# Mutating a minibinder against a bacterial DUF1801 protein

A tryptophan on a loop, surrounded by charged and polar side chains, is the most distinctive residue of this site on the target, a bacterial DUF1801 domain-containing protein. Every structure and outcome here is a computational prediction, untested at the bench.

Target sequence: MKINDSKENNLVSKKIQEYPEPVQNIANEIRSLIHEVARTEKLGPVQESLKWGEPSLSTGKGTPIRFDWKSKNPENFYLFFNCQTILVETFTAIYGDFLKTEGRRAVILNLREKFPKKIIRDCISMALRYHQIKHLRLLGA

Starting binder, 69 residues: GLAELEAEFQKYLATLTPAQQAEFLAGQAEELAAVLAKRGENFEKNYEEFMKKALDELFDYIDYVKRNQ

Folding the sequences together gives this model.
Amino acid sequence: MKINDSKENNLVSKKIQEYPEPVQNIANEIRSLIHEVARTEKLGPVQESLKWGEPSLSTGKGTPIRFDWKSKNPENFYLFFNCQTILVETFTAIYGDFLKTEGRRAVILNLREKFPKKIIRDCISMALRYHQIKHLRLLGA
Amino acid sequence: GLAELEAEFQKYLATLTPAQQAEFLAGQAEELAAVLAKRGENFEKNYEEFMKKALDELFDYIDYVKRNQ
């Protein structure tokens, strides 16, 4: 039972509350989707923390997903993935122009565009299961 | 091995300012203390696993620093 992560959950909630309201909506949707994927795919509990001011969410089966928004890029919401993995390059290979990425570090969501939920769910699933699938071509996609 | 992991860790840690080093290392302290408290026959394996994880997180921290400069 992982109820003792409530201190870290409070820190993530507090960080999200510091974003402007439109950004809060997408951050909460991402957070909820990570928990939903972990639950439906039976990946165990989601561990939430604040890493250097950025919400960080992971399961024991993969690598963390972090996110942030900065006022200097007000239309962009960033999902960060561990740059030592092949996650982002795999996302680019599968989804191409349907997904905006930056190097090996990030998926970029434009706040003025429709949230591509099915694609983002796939990206979340791969990250949360990375240790199980890292040996597979295109991470099993 | 472990000596190579430690050398690589120190190499990349040294690319950070003292304040950045302190911030990163503070985040490692609890897990390191737990590994040191479990000294026994598996200590070298457990410490090596800790160092691998710490090095991966150091790369994430360095990336975080770069994108927030």

The binder meets that tryptophan, Trp52, with Phe24 from helix 2 and Glu57, Asp60, Tyr61 and Tyr64 from helix 3. Its Glu57, Asp60, Asp63 and Arg67 form salt bridges to target Lys51, Arg66, Arg105 and Glu54, respectively. Each step mutates the best design so far, called the reference, and is judged against it.

## Step 1: Y12K

Y12K leaves predicted binding about the same. Neither tyrosine nor lysine at this helix 1 position keeps in contact with the target. Elsewhere, binder Asp60 gains a hydrogen bond to the backbone of target Cys83, while binder Glu30 approaches the like-charged target Glu8. The starting design remains the reference.

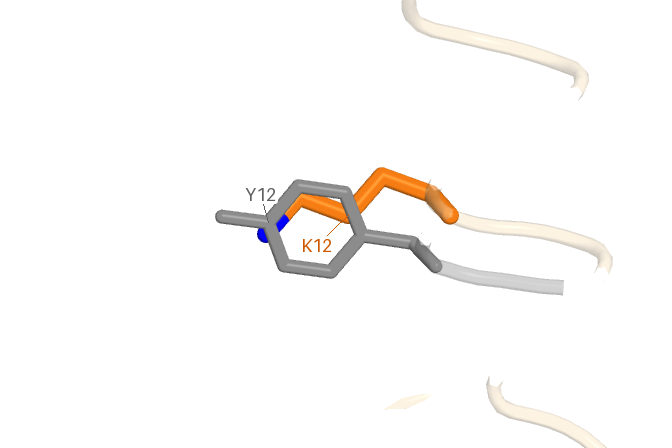
Y12K, with the old side chain gray and the new one orange; target residues, blue in close-ups, are here too distant to draw. The close-ups each come from a single predicted structure, whose polar contacts are dashed; the description keeps to bonds found in a majority of the models.

## Step 2: E57F

E57F is predicted to diminish binding. The binder's glutamate pairs with target Lys51 and lies against Trp52, whereas the mutant cannot be placed reliably. Phenylalanine offers bulk without charge, which may suit the neighboring lysine poorly. Glu57 stays.

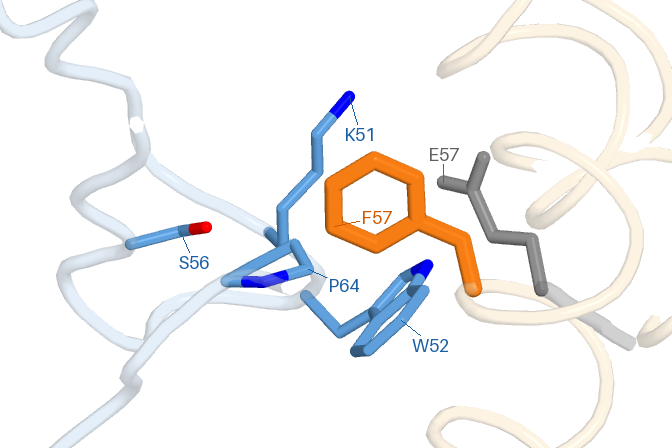
E57F with target Lys51, Trp52, Ser56 and Pro64.

## Step 3: T15L+A29E+R39G+E57D

T15L+A29E+R39G+E57D diminishes predicted binding and is dropped. Of the mutated residues, only Glu57 has steady target partners, Lys51 and Trp52. Aspartate keeps the charge with less reach, a possible cause, but the new binding mode is uncertain and the mutations cannot be separated.

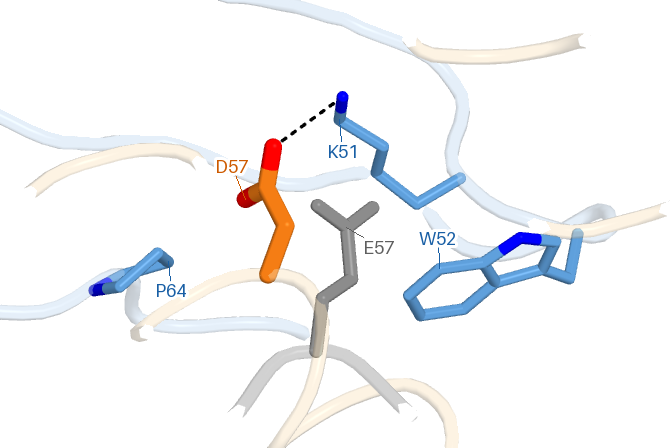
E57D with target Lys51, Trp52 and Pro64.

## Step 4: E57D+D60E+R67K+Q69R

E57D+D60E+R67K+Q69R is predicted to diminish binding sharply. The helix 3 swaps preserve charge but reshape the side chains that pair with target Lys51, Arg66 and Glu54; binder Gln69 has no regular partner to lose. No dependable complex emerges, suggesting that charge alone is insufficient. The reference stands.

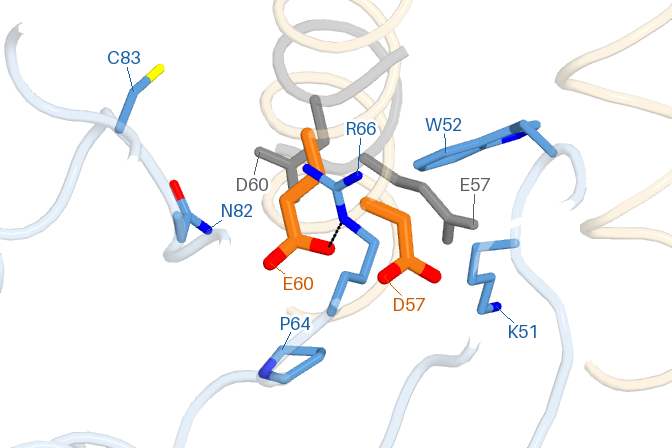
D60E and E57D near target Lys51, Trp52, Arg66 and Asn82.

## Step 5: Y61K+D63Q+R67V+N68E

With Y61K+D63Q+R67V+N68E, modelled binding is greatly diminished. The set replaces a ring against target Trp52, the salt-bridge partners of target Arg105 and Glu54, and an asparagine hydrogen-bonded to target Lys70. The binder's placement becomes unclear, no single mutation can be blamed, and none is kept.

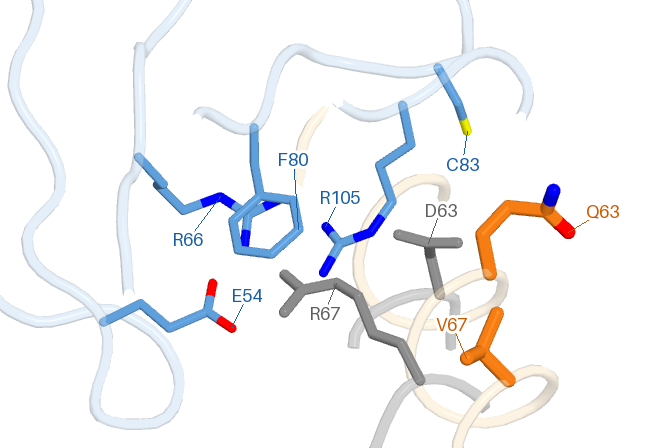
R67V and D63Q near target Glu54, Phe80 and Arg105.

## Step 6: Y61F

Y61F is expected to diminish binding. Both rings rest against target Trp52 from helix 3, so the contacts do not explain why removing the hydroxyl matters. The binder keeps Tyr61.

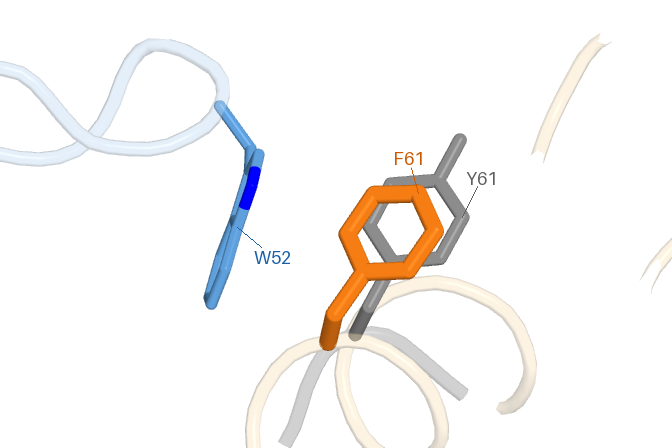
Y61F beside target Trp52.

## Step 7: D60L

D60L makes little difference to predicted binding and is not adopted. Binder Asp60 touches target Trp52, pairs with Arg66 and hydrogen-bonds to Asn82. Leucine instead nestles against target Pro64, Arg66 and Asn82. Binder Phe59 also reaches Asn82, while binder Glu57 loses its bridge to target Lys51. Added packing may offset the lost polar interactions.

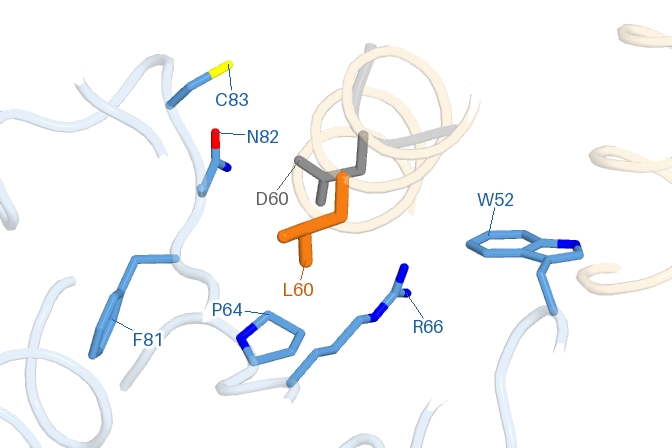
D60L among target Trp52, Pro64, Arg66 and Asn82.

## Step 8: E23D

E23D diminishes computed binding. Glu23, on binder helix 2, only grazes target Trp52, yet shortening it leaves the complex poorly defined. So faint a contact hardly accounts for the result. The glutamate stays.

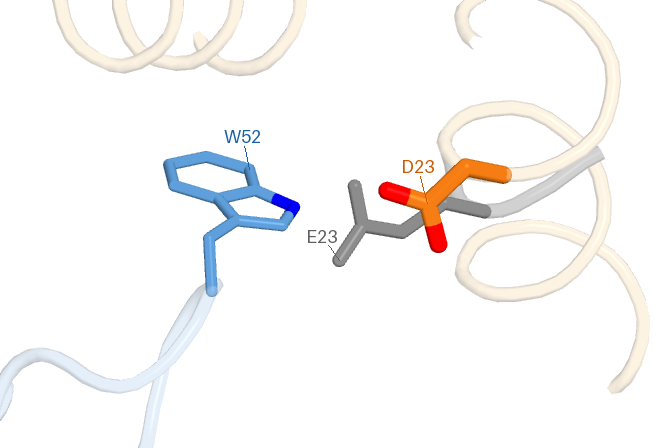
E23D beside target Trp52.

## Step 9: E57A

E57A is predicted to diminish binding severely and is rejected. Alanine lacks both the charge that meets target Lys51 and the length that reaches Trp52, and the binder finds no reliable position. Since step 7 loses the salt bridge at no net cost and phenylalanine does less harm than alanine, packing probably matters here alongside charge.

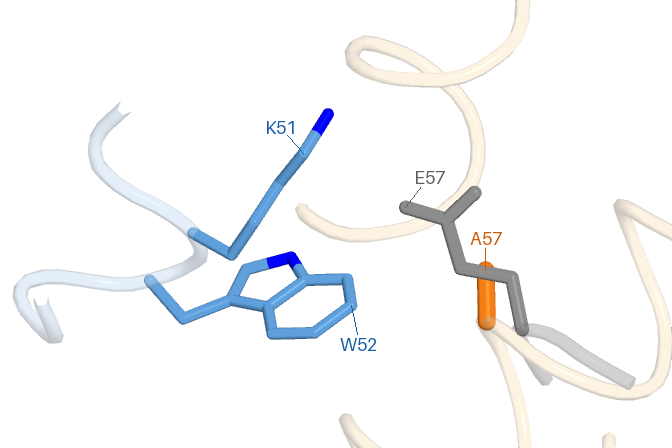
E57A with target Lys51 and Trp52.

## Step 10: E57D+F59Y+Y61D+R67E

E57D+F59Y+Y61D+R67E greatly diminishes predicted binding. The original residues engage target Lys51, Trp52, Gln84 and Glu54; the new contacts cannot be assigned. Losing a ring beside the tryptophan and setting an acid opposite Glu54 are plausible liabilities. The reference is unchanged.

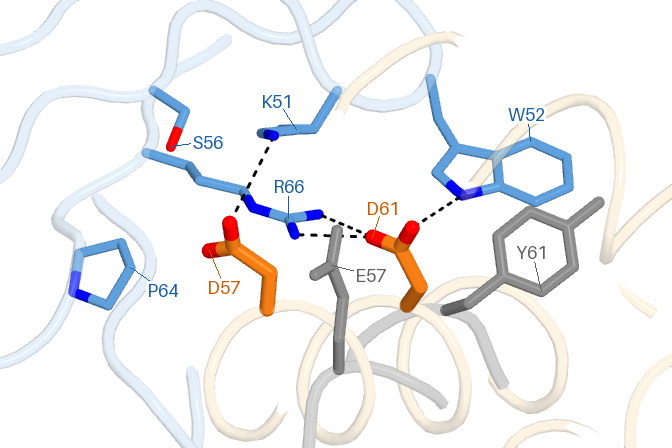
E57D and Y61D near target Lys51, Trp52 and Arg66.

## Step 11: D63E

D63E is predicted to boost binding. On helix 3, the aspartate's bridge to target Arg105 gives way to glutamate packing against target Cys83. Binder Gly27 gains a backbone hydrogen bond to target Lys51, and binder Asp56 settles against target Gln84.

Binder Asp60 loses its packing against target Arg66 but now forms salt bridges with both Arg66 and Arg105. The extra methylene seems to let the interface resettle, outweighing the approach of binder Glu30 to target Glu8. This design becomes the reference.

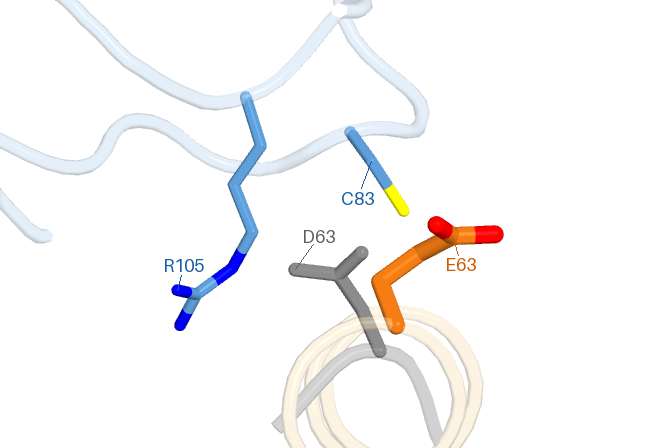
D63E with target Cys83 and Arg105.

## Step 12: E31P

E31P diminishes modelled binding and is set aside. Neither residue steadily touches the target, but proline may distort helix 2. Binder Glu23 leaves target Trp52, and the backbone hydrogen bonds linking binder Gly27 and Asp56 to target Lys51 and Asn82 disappear. Binder Asp60 packs against target Arg66 again and binder Glu63 pairs with target Arg105, apparently without making up the loss.

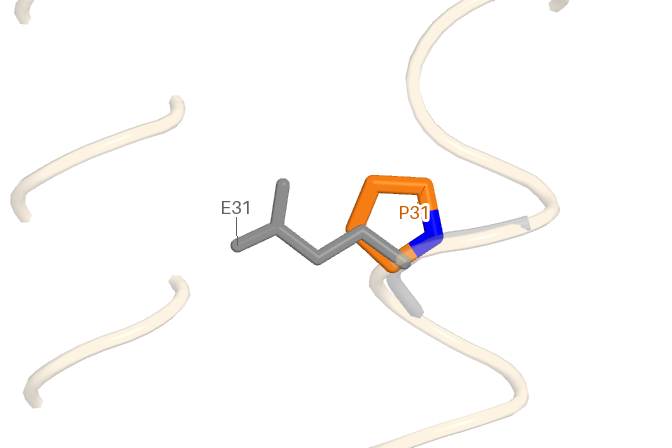
E31P, with the old binder laid onto the new pose and no target residue near enough to draw.

## Step 13: F24L+E57P+Y61N+R67G

F24L+E57P+Y61N+R67G is predicted to diminish binding drastically. It removes aromatic partners of target Trp52 and the side chains bridging to target Lys51, Arg66 and Glu54. Proline and glycine may also destabilize helix 3. No trustworthy arrangement results, and the set is discarded.

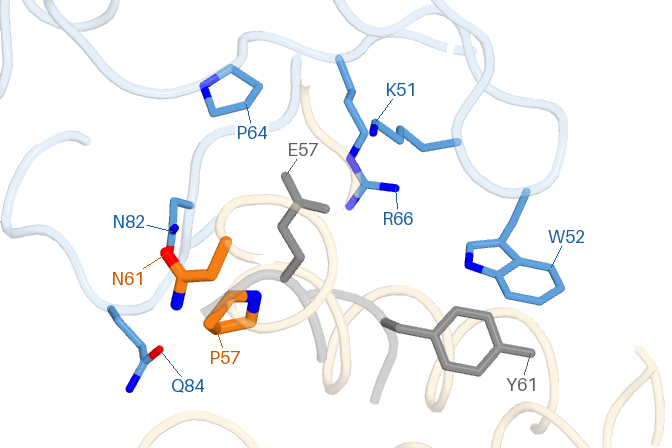
E57P and Y61N near target Lys51, Trp52 and Arg66.

## Step 14: F24M+E57D+D60I+Y64N

F24M+E57D+D60I+Y64N strongly diminishes expected binding. The binder gives up rings that flank target Trp52, shortens Glu57, and loses the carboxylate linking target Arg66, Arg105, Asn82 and Cys83. Any of these could contribute, as the mutant's docking is unresolved. The reference holds.

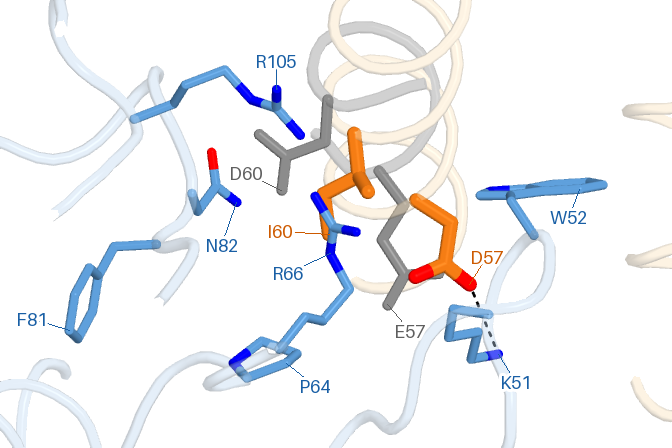
D60I and E57D near target Lys51, Trp52, Arg66, Asn82 and Arg105.

## Step 15: D56S+F59V+Y61M+Y64F

D56S+F59V+Y61M+Y64F is predicted to diminish binding by a wide margin and is dropped. Binder Asp56 and Phe59, both against target Gln84, become smaller, and position 61 loses its ring beside target Trp52. Phenylalanine at 64 lacks the hydroxyl for a hydrogen bond to that tryptophan's backbone. With the new placement in doubt, these causes remain conjecture.

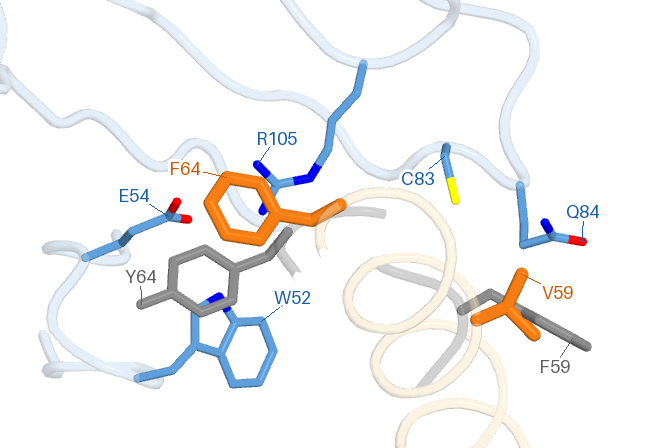
Y64F and F59V laid onto the earlier design's pose, with target Trp52, Glu54 and Gln84.

## Step 16: Y12K

Y12K, now alongside D63E, leaves computed binding essentially unchanged. Position 12 still has no lasting target contact, and new packing between binder Asp60 and target Arg105 brings no clear benefit. The reference stays as it is.

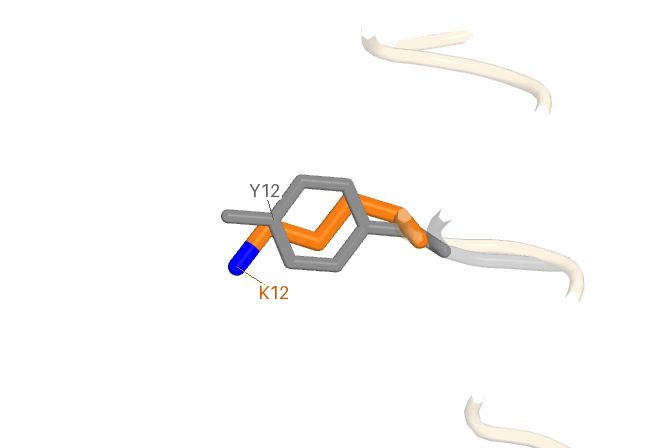
Y12K, with no target residue close enough to show.

## Step 17: E8K+Y12K+E31P+R67A

E8K+Y12K+E31P+R67A is predicted to boost binding. Only position 67 steadily engages the target. As arginine it pairs with target Glu54 and leans on Phe80, but sits near the positive Arg105; as alanine it makes a backbone hydrogen bond to target Lys72. Binder Gly27 loses its bond to target Lys51, and binder Glu57 and Asp60 lose their bridges to target Arg66 and Arg105, respectively.

Relief of charge repulsion may help, but neither R67A nor E8K is tested alone, so the gain belongs to the set. All four mutations enter the reference, including the proline that is unfavorable by itself.

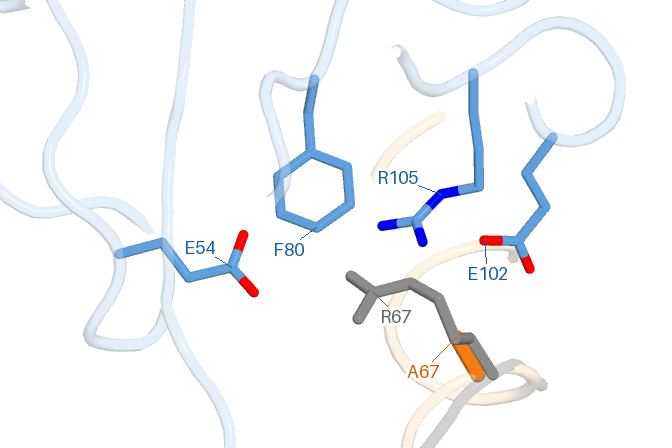
R67A with target Glu54, Phe80, Glu102 and Arg105.

## Step 18: F59M+Y61R+Y64W+Q69Y

Under F59M+Y61R+Y64W+Q69Y, predicted binding diminishes steeply. Both tyrosines against target Trp52 are replaced, along with a partner of target Gln84 and a terminal residue that brushes target Lys72. Arginine and the bulkier tryptophan may fit poorly around Trp52, though the modelled complex is too uncertain to tell. Nothing carries forward.

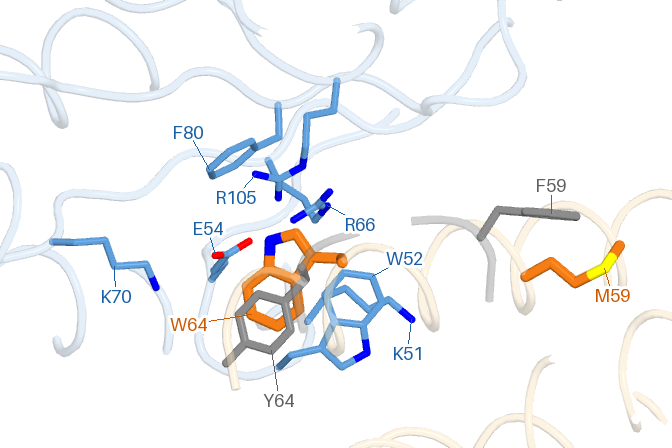
Y64W and F59M laid onto the earlier design's pose, near target Trp52, Glu54 and Arg105.

## Step 19: R39G

R39G is predicted to boost binding and joins the reference. This binder loop position has no persistent target contact before or after, so the interface offers no explanation; glycine may simply ease the turn. The same mutation belongs to the losing set of step 3, a reminder that a group's outcome does not settle the worth of each member.

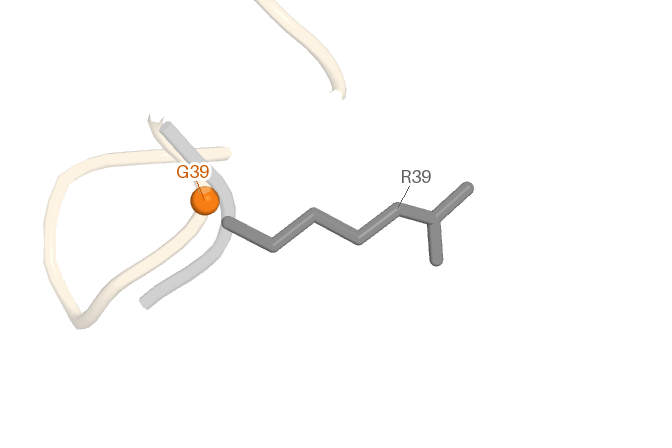
R39G, with no target residue within drawing range.

## The resulting design

The best design carries E8K+Y12K+E31P+R39G+D63E+R67A, which together are predicted to boost binding greatly over the start, with a confidently modelled interface.

Final sequence: GLAELEAKFQKKLATLTPAQQAEFLAGQAEPLAAVLAKGGENFEKNYEEFMKKALDELFDYIEYVKANQ

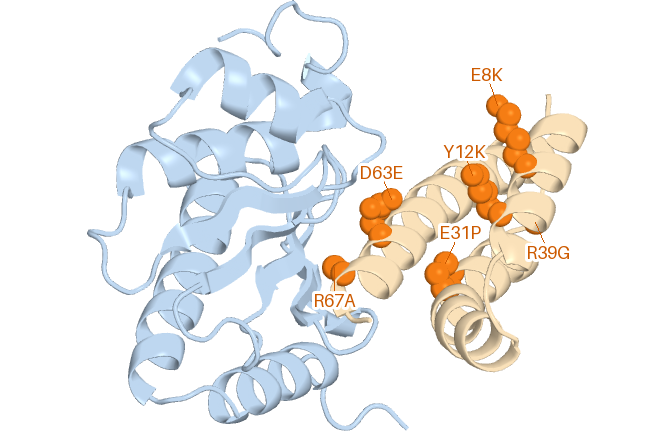
The whole final complex, target pale blue and binder pale orange, with side chains that differ from the start as orange spheres.

## What this target wants

The predictions favor an aromatic surround for target Trp52, built from binder Phe24, Tyr61 and Tyr64, with Glu23 alongside. Single mutations support tyrosine over phenylalanine at 61 and glutamate over aspartate at 23. Phe24 and Tyr64 change only in groups, so the case for them is less direct, as it is for binder Asp56 and Phe59 against target Gln84.

Facing the target's Lys51 and Arg66, the favored binder residues are glutamate at 57 and aspartate at 60, although leucine at 60 does about as well in the starting design. Glutamate is preferred to aspartate at 63, despite having no steady contact in the final complex. Glycine suits loop position 39, and alanine serves at 67 in the combination tested.

The predictions argue against shrinking binder Glu57 or making it aromatic, stripping the rings around target Trp52, introducing proline at binder position 31 on its own, and replacing several helix 3 contact residues at once, even when their charges are preserved.